Target, an HTH marR-type domain-containing protein: MSLTSAATLATLARTGPRRITDLAAVEGVTQPAMTALVRVMEESGLVERRGDPSDKRVTLVCLTEAGASYVRTRHQAGVHAFERLIGELTGDEVEALAAALPALKHLADLENQDRERPKQ

Starting binder: SEIERLKQRLIRMAAATILALSGELSDDQLVMTMSDSEDFVDELEEAAEEEDDEEIAEIFELAESLLSLVRGAYRRRRAR

Folding the sequences together gives this model.
């Protein structure tokens, strides 16, 4: 499964059904590219398309039960393993991570400023 | 306490963010880290709206910064 497909499934698990146009915008891909990804995931039984009951001109992409189960299973496996490993850190190492928070905040600010700079 | 639990979760998010930035996470781990980070930020936003607590507001601001870094790492991975 591609990185974009995995991220799209995770988005649907968080937010519920979404339009292809919204999913494309979230992932920063074209609508034709997102349509192709949705078709592959639909063929795999992970998503399905449904009409919006309040506006039949709108098509929503929804997780199937299999899609929801897939996301939950990978999330549980990953979360439990990582939390166990963090639990093995020393108190000094935990303090070092906490002390790094201001630097990480500053890095986030710098990254945002860089994205807003005019290109030459 | 509630604040201490939130601080511990913030520290775990910081660790995951560092791994994301260093390129040490698999594609699956990066997607899950981003999803977990989004959930945590949503939880903190709700808590900050319900309680006028400076510590919760500070944790929320830091978590937003970490999420921004994780999203950047995700976008860079996609561009490869």
């Amino acid at each position: 499964m591609s990185l974009t497909s995995a991220a799209t499934l995770a988005t649907l698990a968080r937010t519920g059904p979404r339009r292809i146009t919204d999913l494309a915008a979230v992932e920063g891909v074209t609508q034709p590219a997102m349509t192709a990804l949705v078709r592959v995931m639909e063929e795999s039984g992970l998503v399905e398309r449904r009409g919006d009951p309040s506006d039949k001109r709108v098509t929503l992409v929804c997780l199937t039960e299999a899609g929801a189960s897939y996301v939950r299973t990978r999330h549980q496996a990953g979360v439990h393993a990582f939390e166990r490993l963090i639990g093995e850190l020393t108190g000094d190492e935990v303090e070092a991570l906490a002390a790094a928070l201001p630097a990480l905040k500053h890095l986030a600010d710098l990254e945002n400023q860089d994205r807003e700079r005019p290109k030459q | 306490s509630e604040i201490e639990r939130l601080k511990q979760r913030l520290i775990r998010m910081a660790a995951a963010t560092i791994l994301a930035l260093s390129g040490e996470l698999s594609d699956d781990q990066l997607v899950m880290t981003m999803s977990d980070s989004e959930d945590f930020v949503d939880e903190l936003e709700e808590a900050a709206e319900e309680e006028d607590d400076e510590e919760i507001a500070e944790i929320f601001e830091l978590a937003e910064s970490l999420l921004s870094l994780v999203r950047g790492a995700y976008r860079r991975r996609r561009a490869r």

All structures and outcomes here were computed, and none was tested experimentally.

## Mutant 1

I11V/D36E/R75K/R78W scored far below the template (the best design so far, here the starting binder). Binder Ile11 had packed against target Val94, Leu97 and Ala98, while binder Asp36 and Arg78 had hydrogen-bonded to target His75 and the Glu27 backbone, respectively. Binder Arg75 had sat near the like-charged target Arg115. The mutant could not be placed reliably, and no single substitution could be blamed.

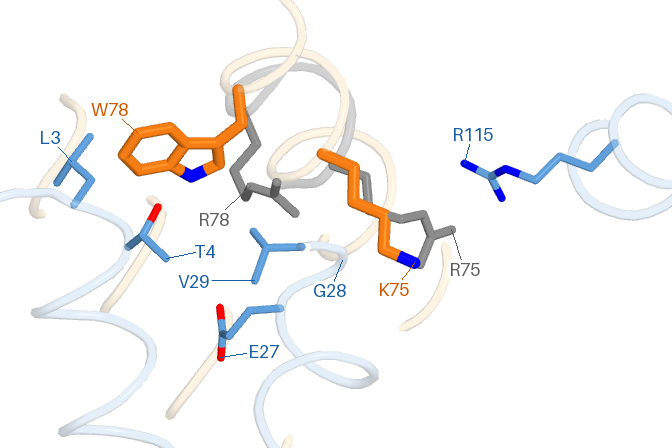
R78W and R75K near target Leu3, Glu27, Gly28 and Arg115, with old side chains gray, new ones orange and target residues blue. Here and below, any dashes link polar atoms that lie close in one sampled model; the text follows the consensus of the predictions, so the two can differ.

## Mutant 2

D27L/D42E also scored far below the template. In the binder's second helix, Asp27 had rested against target Leu3, and Asp42 had formed a salt bridge with target Arg14. Both substitutions looked chemically reasonable, and with no trustworthy model of the complex, the drop went unexplained.

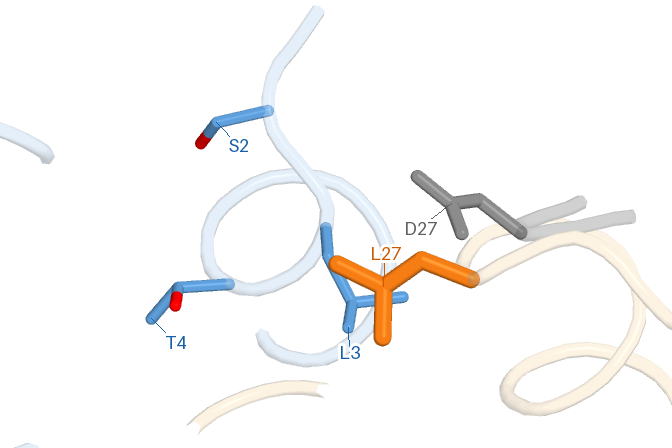
D27L, overlaid on the template's pose, beside target Ser2, Leu3 and Thr4.

## Mutant 3

With L10Y/L69D, the score fell far below the template's. Binder Leu10 had touched target Leu101, and binder Leu69 had covered target Leu104, Leu107 and Ala108. No dependable binding mode emerged. Burying a charge in that nonpolar patch was probably costly, though the bulkier tyrosine may have contributed.

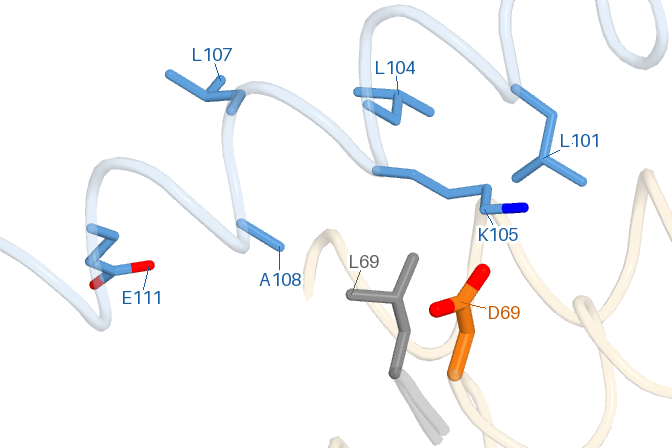
L69D among target Leu104, Leu107, Ala108 and Glu111.

## Mutant 4

M34R/E38F scored above the template and replaced it. Binder Met34, in the second helix, had lacked a steady partner, whereas arginine formed a salt bridge with target Glu27. Binder Phe38 still packed against target Arg14, although the salt bridges to it from binder positions 38 and 39 were lost. An aromatic ring can lie favorably against arginine, so either substitution could have supplied the gain.

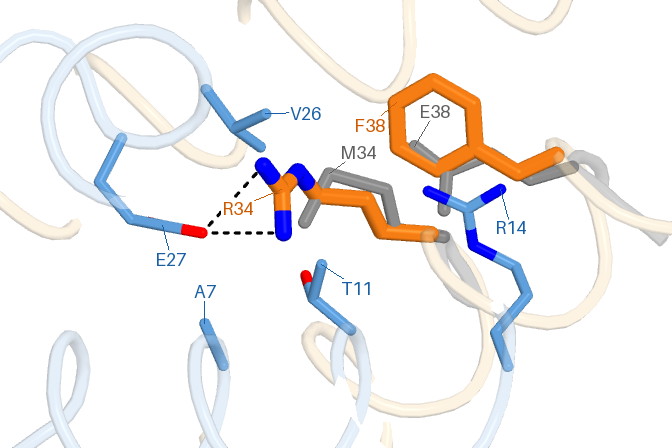
M34R and E38F with target Ala7, Thr11, Arg14 and Glu27.

## Mutant 5

E61D scored level with the template and was not kept. The shorter acid, in the binder's third helix, retained the salt bridge to target Lys105 but no longer packed against it, suggesting that this packing mattered little.

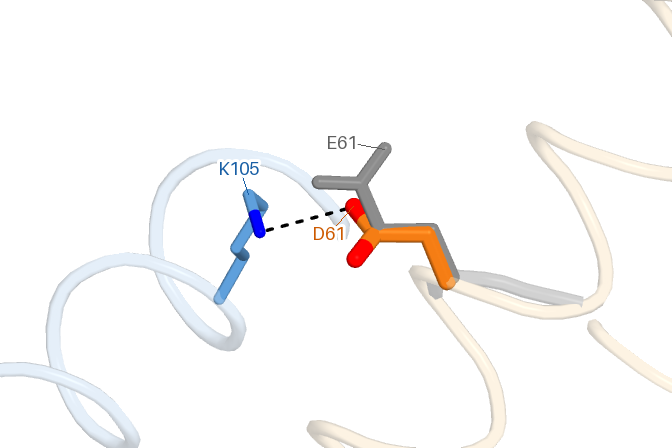
E61D next to target Lys105.

## Mutant 6

L21M/F38L/L69K/R78L scored far below the template. Binder Lys69 gained a salt bridge to target Glu111 but lost the leucine's contact with target Leu104. Binder Leu78 stayed on target Leu3 but gave up the arginine's hydrogen bond and salt bridge to target Glu27. Binder Leu38 still met target Arg14, and binder Met21 remained peripheral. The losses at 69 and 78 were plausible causes, but neither was isolated.

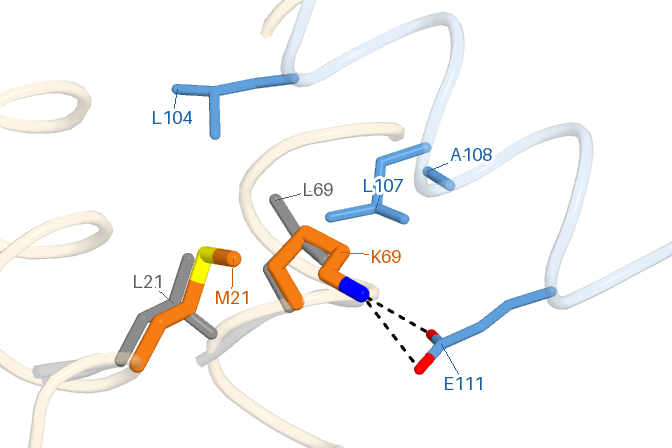
L69K and L21M near target Leu104, Leu107, Ala108 and Glu111.

## Mutant 7

M32F scored above the template and was carried forward. In the binder's second helix, methionine had touched target Ala10 and His75. Phenylalanine kept both and also reached target Val71 and Arg74. The broad, rigid ring probably filled the space between these target helices more completely.

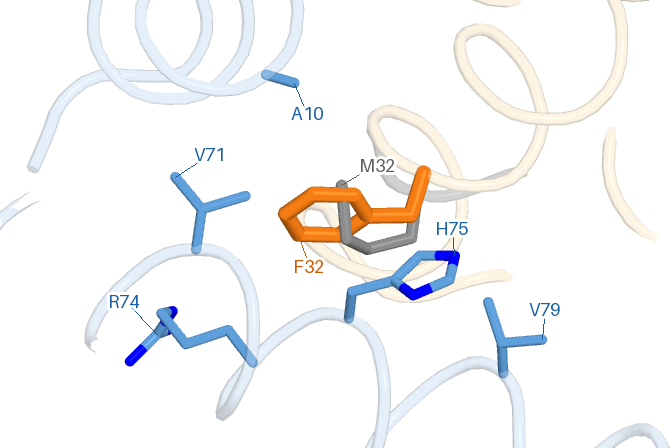
M32F amid target Ala10, Val71, Arg74, His75 and Val79.

## Mutant 8

E61I scored about the same as the template, which stayed in place. Binder Ile61 packed against target Lys105 without the glutamate's salt bridge. Together with E61D, this suggested that neither length nor charge was critical here.

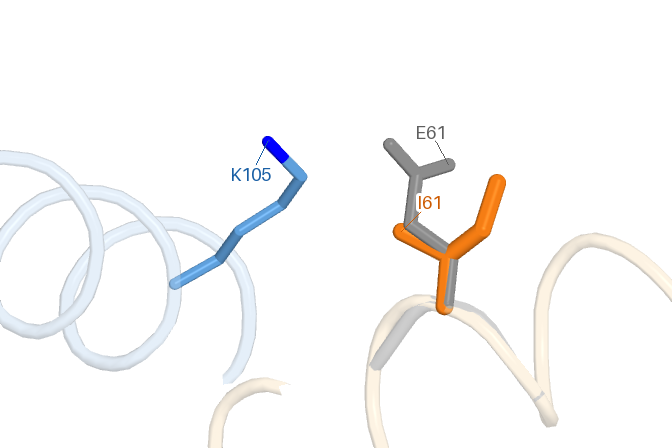
E61I beside target Lys105.

## Mutant 9

A16G/F38Y/L62V/Y74F scored below the template. Binder Gly16 only grazed target Phe82, on which alanine had packed, and binder Val62 kept target Leu101 but lost Lys105. Binder Phe74 stayed against target Leu3 and Ala7 but lacked the hydroxyl that had bonded to target Glu27. Binder Tyr38 still lay on target Arg14. Several small losses may have added up, along with glycine's tendency to weaken helices.

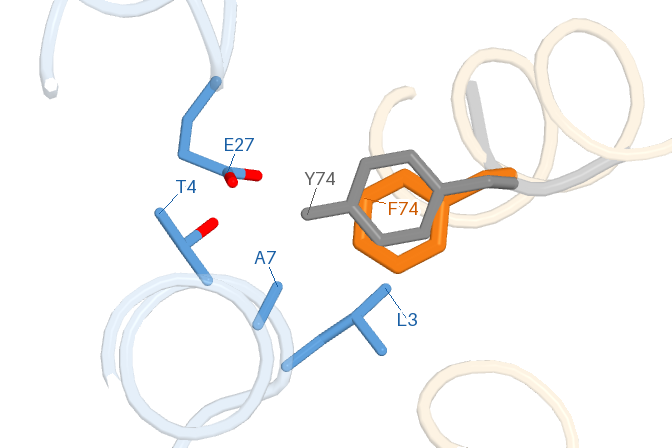
Y74F with target Leu3, Thr4, Ala7 and Glu27.

## Mutant 10

The score for V31E/R34M was far below the template's. Binder Glu31 gained a salt bridge with target Arg74, but sat where valine had, against nonpolar target Leu3, Ala6 and Ala7. Restoring methionine at binder position 34 removed the bridge to target Glu27. That loss and a partly buried carboxylate probably outweighed the new ion pair.

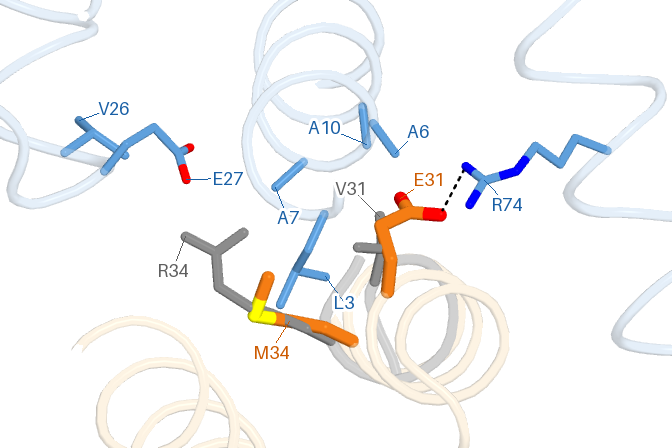
V31E and R34M near target Leu3, Ala6, Ala7, Glu27 and Arg74.

## Mutant 11

A16K/T33V/D53S/E61D scored above the template and took its place. Binder Lys16 extended alanine's contact with target Phe82 to Ile86, presumably through its hydrocarbon stem. Binder Val33 packed on target Phe82, where threonine had made no lasting contact. Binder Leu25 and Gln29 also closed on that ring, and binder Phe32 moved from target Ala10 toward Gly78.

Binder loop position 53 remained without a steady partner, and binder Asp61, neutral when tried alone, kept the bridge to target Lys105. Better enclosure of target Phe82 was the likeliest explanation, though no one substitution could be credited.

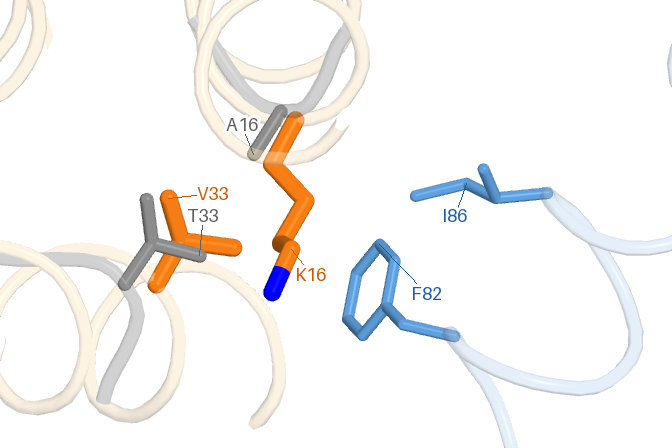
A16K and T33V around target Phe82 and Ile86.

## Mutant 12

D39E scored on a par with the template and was set aside. Binder Asp39 had only brushed target Arg14 and His75. The longer glutamate packed against that arginine but formed no salt bridge, and the added contact brought no evident benefit.

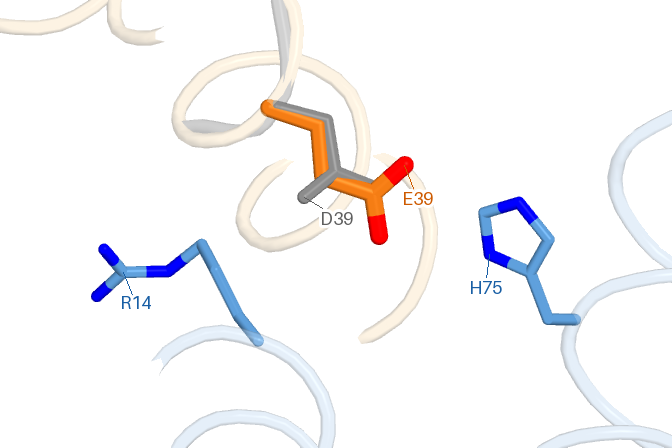
D39E near target Arg14 and His75.

## Mutant 13

S35V scored below the template. Binder Ser35 had lightly touched target Ala10 and Arg14, and valine packed against both. However, binder Phe32 lost target Gly78 and Phe82 while picking up Val71. The branched side chain may have nudged the second helix out of a better fit.

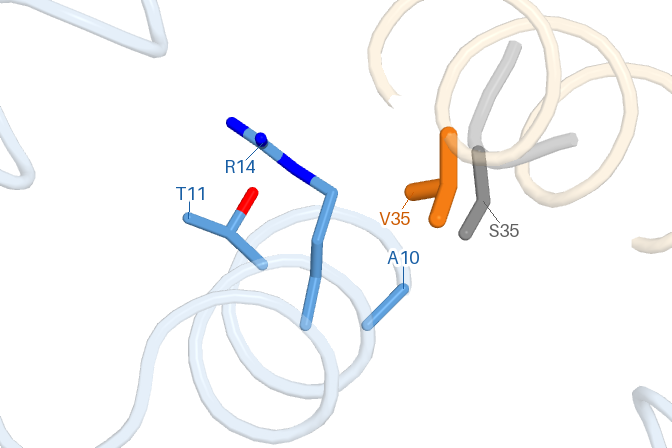
S35V facing target Ala10, Thr11 and Arg14.

## Mutant 14

L69P on its own scored far below the template. Binder Pro69 held only target Ala108, losing Leu104 and Leu107, and the binder shifted on the target. Proline probably distorted the third helix as well as stripping away nonpolar packing.

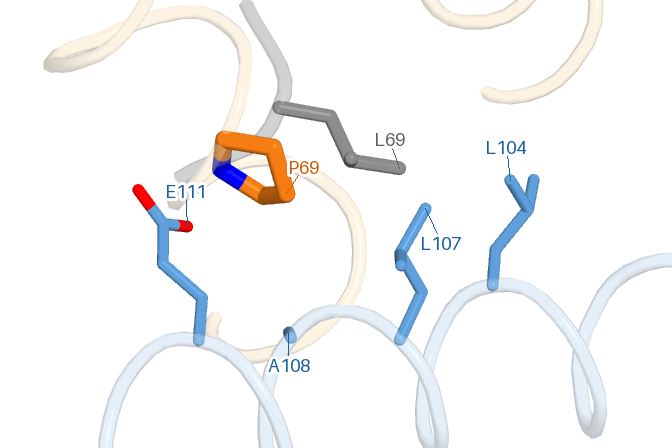
L69P with target Leu104, Leu107, Ala108 and Glu111.

## Mutant 15

R12V left the score about level with the template's and was not adopted. Valine, in the binder's first helix, packed on target Ile86 as arginine had, suggesting that the contact needed only nonpolar atoms and no charge.

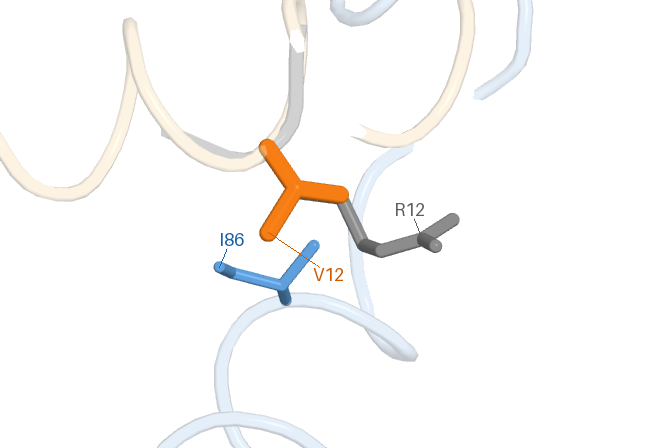
R12V against target Ile86.

## Mutant 16

L10F scored far below the template. Binder Phe10 still touched target Leu101, but binder Leu25 and Gln29 left target Phe82, and binder Phe32 left target Gly78. New polar contacts with target Glu83 did not compensate. The ring may have been too bulky for leucine's place, consistent with the earlier mutant carrying tyrosine there.

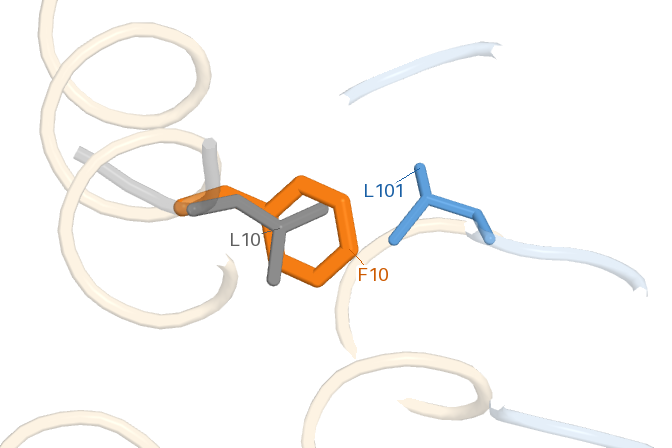
L10F next to target Leu101.

## The resulting design

Mutant 11 was the best design overall. It carried A16K/M32F/T33V/M34R/E38F/D53S/E61D and scored far above the starting binder, with a confidently predicted interface.

Final binder: SEIERLKQRLIRMAAKTILALSGELSDDQLVFVRSDSFDFVDELEEAAEEEDSEEIAEIFDLAESLLSLVRGAYRRRRAR

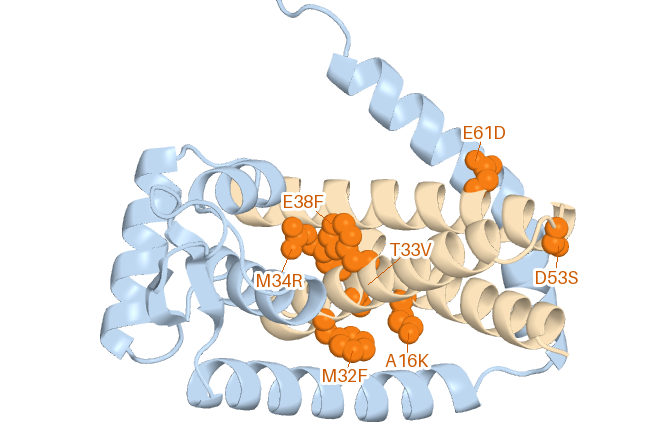
The final complex, with the target pale blue, the binder pale orange and side chains that differ from the start as orange spheres.

## What the target wanted

The predictions favored close nonpolar packing in three areas. Binder Leu10, Ile11, Ile18, Leu62, Leu66 and Leu69 covered the target surface from Val94 to Ala108, with leucine preferred at 10 and 69. Binder Lys16, Leu19, Leu25, Gln29, Phe32 and Val33 gathered around target Phe82, and the aromatic ring at 32 was the only gain traced to a single substitution. Binder Val31 and Tyr74 lay against the target's first helix, near Ala7.

Around these areas, the favored designs offered target Glu27 hydrogen-bond donors and positive charge from binder Arg34, Tyr74 and Arg78. They met target Arg14 with a ring at binder position 38 and an acid at 42, although none of these was tested alone. Binder positions 12, 39 and 61 tolerated the substitutions tried.

The predictions argued against aromatic bulk at binder position 10, valine at 35 and proline at 69. Less directly, they disfavored charges at 31 and 69, where mutants scored far lower even when a new salt bridge formed.